Scientist: The target is acyl carrier protein from Alphaproteobacteria: MSADSETSQEPVAEGAKAAAKPLPSRAVIDETLRSILVDVLGLDADDVETFDRDTGLFGELPELDSMAVAGLLTEIEDRLEIVIEDDEVDGEMLETFGGLMDFIETKTLLD

The starting nanobody, numbered sequentially along its chain, is: EVQLVESGGGLVQAGGSLRLSCAASGFTIGDGTTYWYRQAPGKQRVVVASINSFGLKLYSNSVKGRFTISRDNAKNTVYLQMNSLKPEDTAVYYCARDYFEGDERSYHWGQGTQVTVSS

The two are predicted to dock like this:
């Protein structure tokens, strides 16, 4: 028997005009981020496929040095069509795969 | 039981200030990202601010410089300080806190609190 799990809602589609900017789903963001990691860092795609929320990034992946961070953020901005301000970047957003996913998704949700 | 309760809404003149509270019970609010959404009449619900478990704060361009999100972990409460309010800030404000089951994201939602800014 399934309990009603839809007490959490995001976004509410009813009442919105179809012409609103389409937001990428978390699944699309996830696929895109994994592809960016492969492309920018040269990681094995099969390895990146195994990443979960707790997978360490900055400070744990030797491929992700300070220069690679700049390239990573540029590709995120380009492929996901968001703007990342300097004051929004800190080492904690880059600590884990889940943290980076959450940051990106939040940026796509902001008005 | 898991619950978020917003408070602090009301009627205020343009240029005024309000402080919203989002008090959590049944879970630790600081273990995930808390969002303030708002829904203006006839519009879809949009995010205006967030604070993640590490304390990183994000704001929409429409509120940046005027609104400040904060968290008091001892009180298990997230706040939204709203300054320099404008009539276009009139909306129902909701807090939401994410949680994950594996990679699947869900939210706990509050009931909302009305903010009305008169010109």
């Amino acid at each position: 028997m399934s309990a009603d799990s839809e007490t959490s809602q995001e976004p509410v589609a009813e009442g919105a005009k179809a012409a609103a900017k389409p937001l990428p789903s978390r699944a699309v963001i996830d696929e895109t981020l994994r592809s960016i990691l492969v492309d920018v860092l040269g990681l094995d795609a099969d390895d990146v496929e195994t990443f979960d929320r707790d997978t360490g990034l900055f400070g744990e992946l030797p491929e992700l040095d300070s220069m690679a961070v700049a390239g990573l953020l540029t590709e995120i901005e380009d492929r996901l069509e968001i703007v990342i301000e300097d004051d929004e970047v800190d080492g904690e957003m880059l600590e884990t795969f889940g943290g980076l996913m959450d940051f990106i998704e939040t940026k796509t949700l902001l008005d | 039981e898991v619950q978020l309760v917003e408070s602090g809404g009301g009627l205020v003149q343009a240029g005024g200030s309000l402080r919203l509270s989002c008090a959590a019970s049944g879970f630790t609010i600081g273990d995930g990202t808390t969002y303030w959404y708002r829904q203006a009449p006839g519009k879809q619900r949009v995010v205006v601010a967030s604070i993640n478990s590490f304390g990183l704060k994000l704001y929409s361009n429409s509120v940046k410089g005027r609104f400040t999100i904060s968290r008091d972990n001892a009180k298990n409460t997230v706040y939204l300080q709203m300054n320099s309010l404008k009539p276009e800030d009139t909306a129902v404000y909701y807090c939401a806190r994410d949680y994950f089951e594996g990679d699947e994201r869900s939210y706990h939602w509050g009931q909302g609190t009305q903010v009305t800014v008169s010109s």

Colleague: All structures and binding outcomes here are predictions from modelled interfaces, not measurements.

Scientist: The first trial changes the binder's S to V at position 50, Y to M at 59 and R to G at 105. What happens to complex formation?

Colleague: It is predicted to be strongly disfavoured. Originally, R105 in CDR3 forms a salt bridge with target E105, while S50 and Y59 in CDR2 graze target T106 and L110, respectively. Glycine cannot make that bridge, but the variant has no reliable pose, and no single mutation can be blamed.

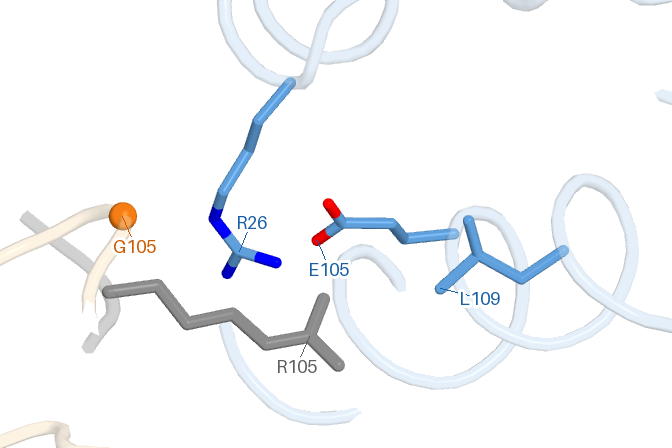
R to G at 105, overlaid on the earlier pose near target R26, E105 and L109, with the old side chain gray, the new orange and target residues blue. Dashes in these pictures mark polar contacts in a single prediction; the text follows the consensus of the predictions, so the two can differ.

Scientist: Is R to Y at position 105, alone, good or bad news for binding?

Colleague: Very bad news, by prediction. Arginine sits near the like-charged target R26, but it also pairs with target E105. Tyrosine gives up that pairing, which may be why this variant finds no convincing placement.

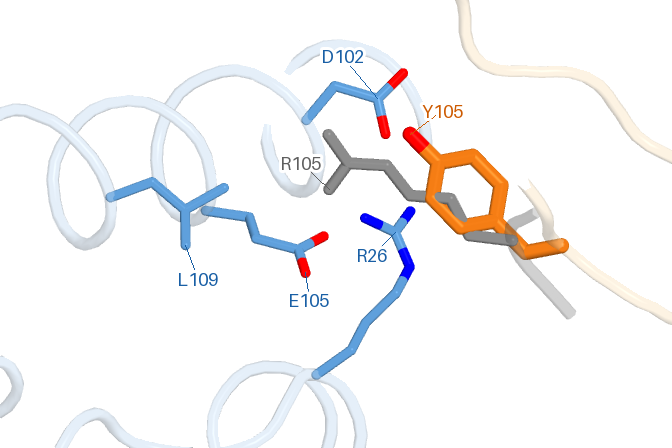
R to Y at 105, overlaid on the earlier pose near target R26, D102, E105 and L109.

Scientist: How does S to G at position 50 change affinity?

Colleague: It probably lowers it sharply, so the starting design remains the baseline. Serine only brushes target T106, which hardly explains why the pose becomes uncertain. Glycine might loosen the binder's backbone.

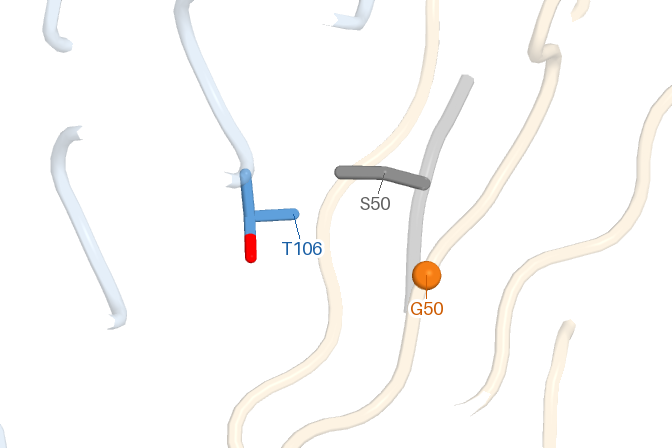
S to G at 50, beside target T106.

Scientist: What does N to L at position 52 do to complex formation?

Colleague: It is predicted to favour it, and this becomes the baseline. The CDR2 asparagine has no steady partner, whereas leucine rests against D102, F103 and T106 on a target helix, plausibly burying nonpolar surface. The pose shifts: binder F54 gains target M93 and G99, and binder Y35 gains target L109 but loses its hydrogen bond to target T106.

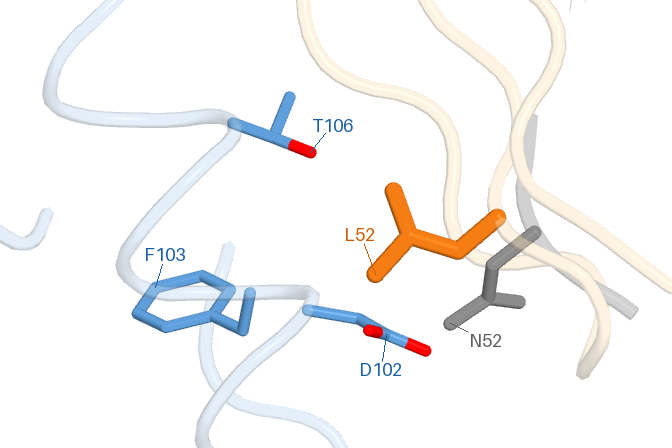
N to L at 52, with target D102, F103 and T106.

Scientist: Are Y to W at position 35, L to I at 52 and Y to G at 59 good or bad news?

Colleague: Very bad news for predicted binding. The pose moves, yet I52 keeps leucine's partners, W35 in CDR1 meets target T106 as well as L109, and position 59 still skims target L110. These contacts don't explain the drop.

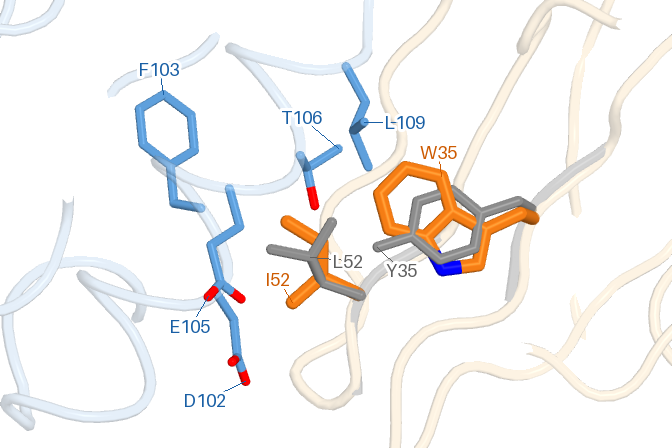
L to I at 52 and Y to W at 35 near target F103, T106 and L109, with the old binder overlaid on the new pose.

Scientist: With L52 in place, how does R to Y at position 105 change affinity?

Colleague: It probably raises it, and Y105 joins the baseline. The salt bridge to target E105 becomes a hydrogen bond, and the neutral ring lies against target R26. The same mutation fares badly with N52, so L52 may provide the anchoring or orientation that tyrosine needs.

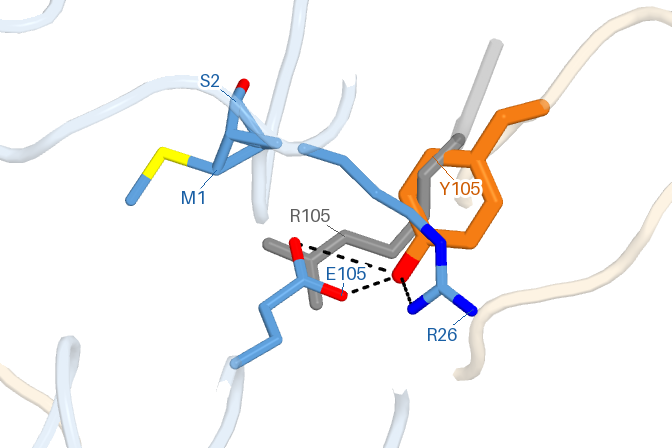
R to Y at 105 near target R26 and E105, with the old binder overlaid on the new pose.

Scientist: Predict complex formation after L to F at position 52, Y to K at 105 and Y to R at 107.

Colleague: It is expected to be strongly disfavoured, and no dependable pose emerges. Phenylalanine may crowd the helix surface that L52 fits, and lysine could repel target R26 where Y105 lies against it. Binder Y107 only grazes target E105 beforehand. The three effects can't be separated.

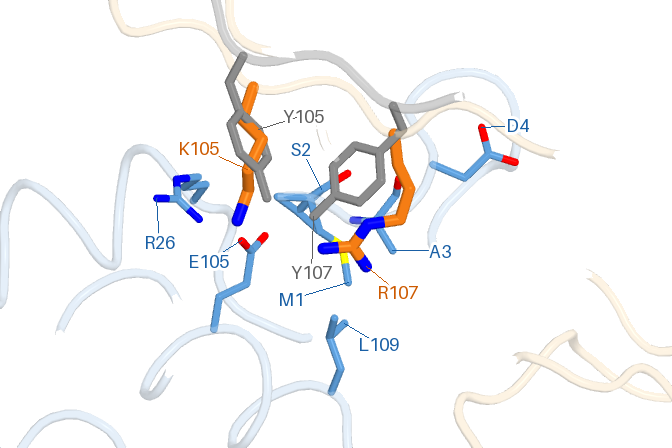
Y to K at 105 and Y to R at 107, overlaid on the earlier pose near target R26, E105 and L109.

Scientist: Is Y to I at position 35 good or bad news?

Colleague: The prediction is very bad news. Tyrosine covers target T106 and L109, while isoleucine scarcely reaches L109. Binder L58 picks up target L110 in the shifted pose, but that apparently cannot make up for the lost ring.

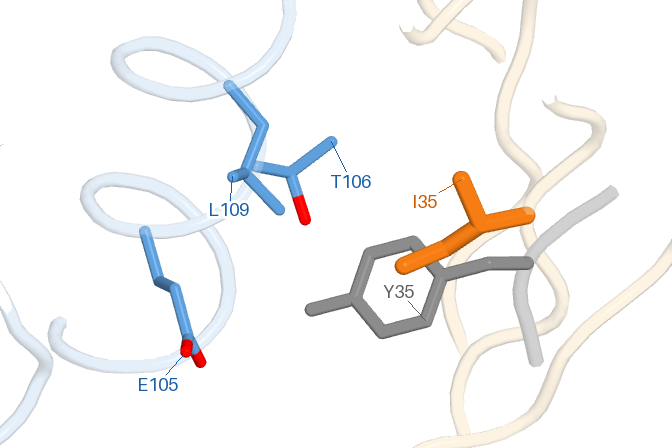
Y to I at 35, with target E105, T106 and L109.

Scientist: How does Y to R at position 99 change affinity?

Colleague: It probably leaves it about the same, so the baseline keeps Y99. Neither side chain holds a steady target contact. Elsewhere, binder D98 gains a salt bridge to target R26 and binder F100 meets target D102, while binder Y105 loses its hydrogen bond to target E105. These changes may cancel.

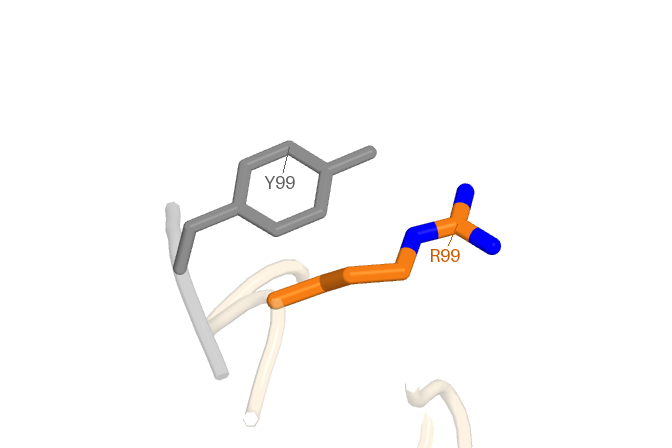
Y to R at 99, with no target residue close enough to draw.

Scientist: What happens to complex formation with S to Y at position 50 and F to Y at 100?

Colleague: It is predicted to be heavily disfavoured, with no trustworthy pose. In the baseline, S50 just reaches target T106, and F100 lies against target R26 and R53. Every variant replacing S50 so far fares badly, which makes it a suspect, though this trial doesn't isolate it.

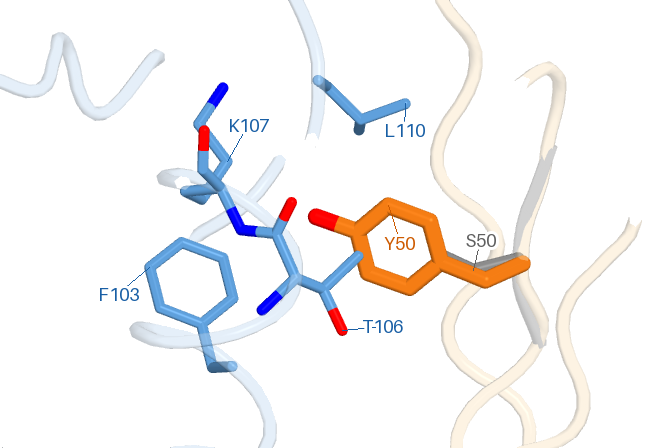
S to Y at 50, overlaid on the earlier pose near target F103, T106, K107 and L110.

Scientist: Take F to R at position 54, L to K at 58 and Y to F at 107. Good or bad news?

Colleague: Very bad news for modelled binding, and the binder's placement becomes uncertain. F54 normally covers target E92, M93 and G99, and L58 covers target E88, F103, T106 and K107, while Y107 makes little contact. Burying charges on those partly nonpolar patches could be costly, despite the nearby glutamates.

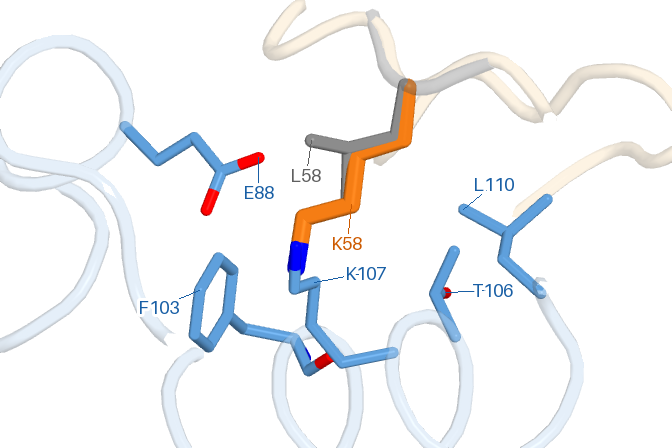
L to K at 58, overlaid on the earlier pose near target E88, F103, T106 and K107.

Scientist: How do T to Y at position 33 and Y to L at 59 change affinity?

Colleague: They probably lower it greatly. Binder T33 lightly touches target D102 and T106, and binder Y59 skims target L110. A ring at 33 might collide with the helix, but without a credible pose that is conjecture.

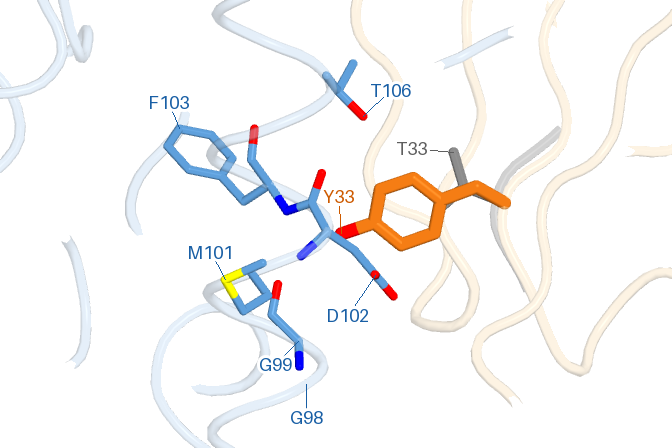
T to Y at 33, overlaid on the earlier pose near target G99, D102, F103 and T106.

Scientist: Predict complex formation with Y to R at position 99, F to Y at 100 and G to P at 102.

Colleague: It is predicted to be favoured, and all three CDR3 mutations enter the baseline. Y100 lies against target R53 and D102, where phenylalanine meets R26 and R53. P102 brushes target R26 and A27, and R99 has no steady partner. Target R26 gains a salt bridge with binder D98 and a backbone hydrogen bond with binder E101, although binder Y105 loses its hydrogen bond. Proline may stiffen the loop usefully, but the credit belongs to the combination.

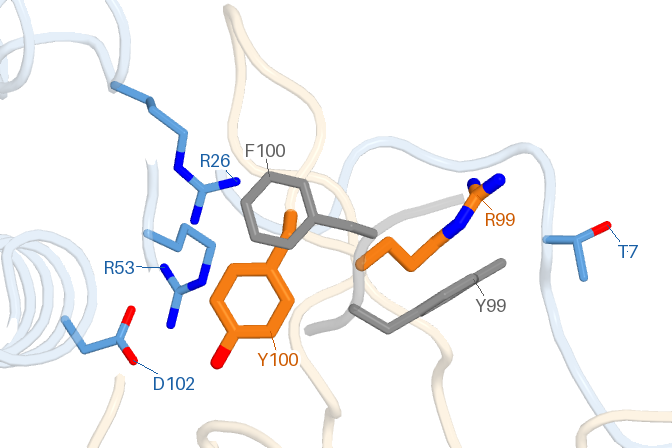
F to Y at 100 and Y to R at 99 near target R26, R53 and D102, with the old binder overlaid on the new pose.

Scientist: Are F to S at position 54 and Y to I at 107 good or bad news?

Colleague: Very bad news, as computed. F54 spans target D90, E92, M93 and G99, and serine retains only E92. Position 107 loses its faint touch on target L109, and binder Y35 and E101 lose hydrogen bonds as the pose moves. Lost aromatic packing is a plausible cause, though not an isolated one.

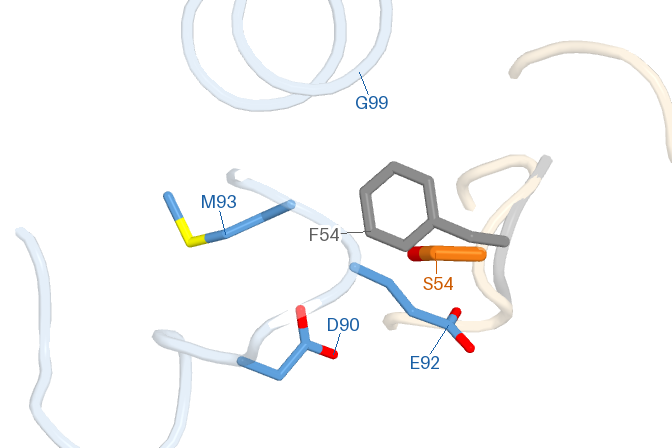
F to S at 54, with target D90, E92, M93 and G99.

Scientist: How do Y to Q at position 105 and Y to K at 107 change affinity?

Colleague: They probably raise it, and both are carried forward. Their own contacts don't explain why: Q105 merely grazes target R26, giving up tyrosine's packing on target R26 and E105, and position 107 still just brushes target L109. The benefit may come from the shifted pose, in which binder L56 gains target E88, binder L58 trades target F103 for L110, and binder Y100 nestles among many more target residues.

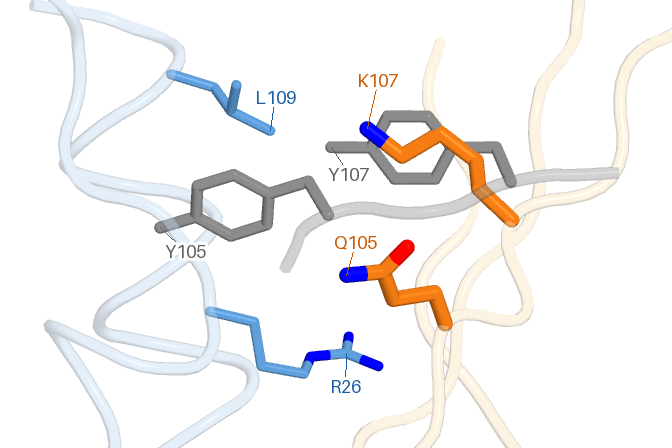
Y to Q at 105 and Y to K at 107 near target R26 and L109, with the old binder overlaid on the new pose.

Scientist: What do Y to F at position 100 and Q to K at 105 do to complex formation?

Colleague: They are predicted to disfavour it. Baseline Y100 sits among target R26, D30, R53, F97, G98 and M101, with hydrogen bonds to target D30 and R34 and backbone hydrogen bonds to target R53 and D102. F100 keeps only the packing against R53, and K105 has no steady partner. The missing hydroxyl is a likely reason, although lysine may contribute.

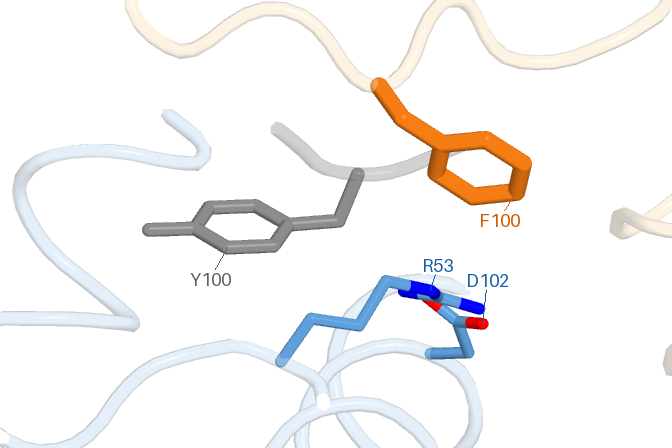
Y to F at 100 near target R53 and D102, with the old binder overlaid on the new pose.

Scientist: Is Y to L at position 100 good or bad news?

Colleague: Very bad news for expected binding. Tyrosine's whole network disappears, and leucine makes no lasting contact. The pose shifts, bringing binder R99 beside the like-charged target R26 instead of R53. A nonpolar side chain with neither ring nor hydroxyl seems insufficient here.

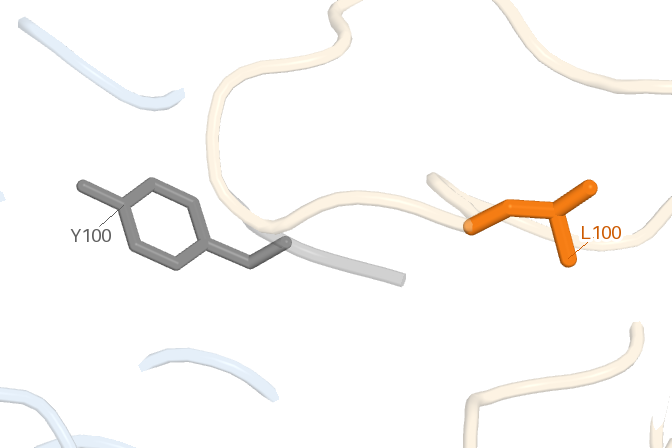
Y to L at 100, with the old binder overlaid on the new pose and no target residue close enough to draw.

Scientist: How do R to Y at position 99, Y to F at 100 and S to Y at 106 change affinity?

Colleague: They probably lower it substantially. Position 99 loses contact with target R53, F100 retains only packing against target R26 and R53, and binder position 106 has no steady partner either way. Binder D98 also loses its salt bridge to target R26, and binder Y35 its hydrogen bond to target T106. This again fits a role for the Y100 hydroxyl without isolating it.

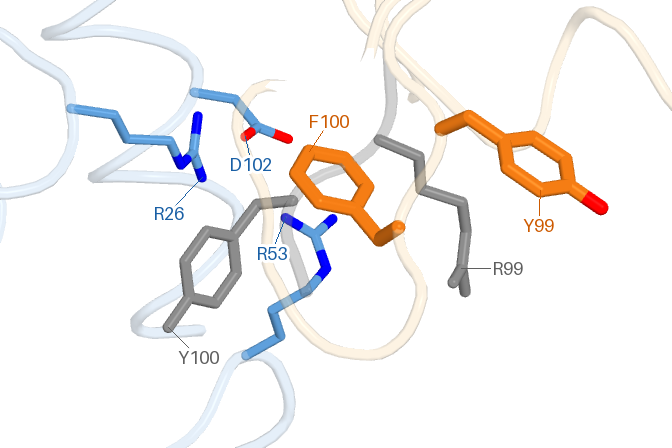
Y to F at 100 and R to Y at 99 near target R26, R53 and D102, with the old binder overlaid on the new pose.

Scientist: Which design comes out best overall?

Colleague: The one carrying L52, R99, Y100, P102, Q105 and K107. It is predicted to bind far better than the start, with a confidently modelled interface.

Its sequence is: EVQLVESGGGLVQAGGSLRLSCAASGFTIGDGTTYWYRQAPGKQRVVVASILSFGLKLYSNSVKGRFTISRDNAKNTVYLQMNSLKPEDTAVYYCARDRYEPDEQSKHWGQGTQVTVSS

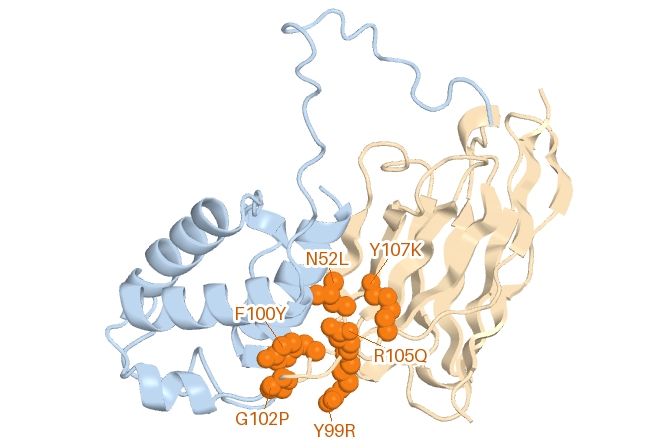
The whole final complex, with the target pale blue, the binder pale orange and side chains that differ from the start as orange spheres.

Scientist: What does this target want from a binder?

Colleague: The predictions favour nonpolar and aromatic cover along the target helix from D102 to L110, supplied by binder Y35, V47, L52, L56 and L58, with binder F54 over target E92, M93 and G99. Single mutations support leucine over asparagine at 52 and tyrosine over isoleucine at 35.

In CDR3, they favour tyrosine at 100, combining ring packing with hydrogen bonds to target D30 and R34, alongside an acidic D98 paired with target R26. Binder position 105 depends on context, and its original salt bridge is dispensable once L52 is present.

They argue against replacing binder S50, however slight its contact, and against trading the tyrosines at 35 and 100 for aliphatic side chains. Less certainly, since those mutations come in groups, they also discourage shrinking F54 or placing positive charges at binder positions 54 and 58.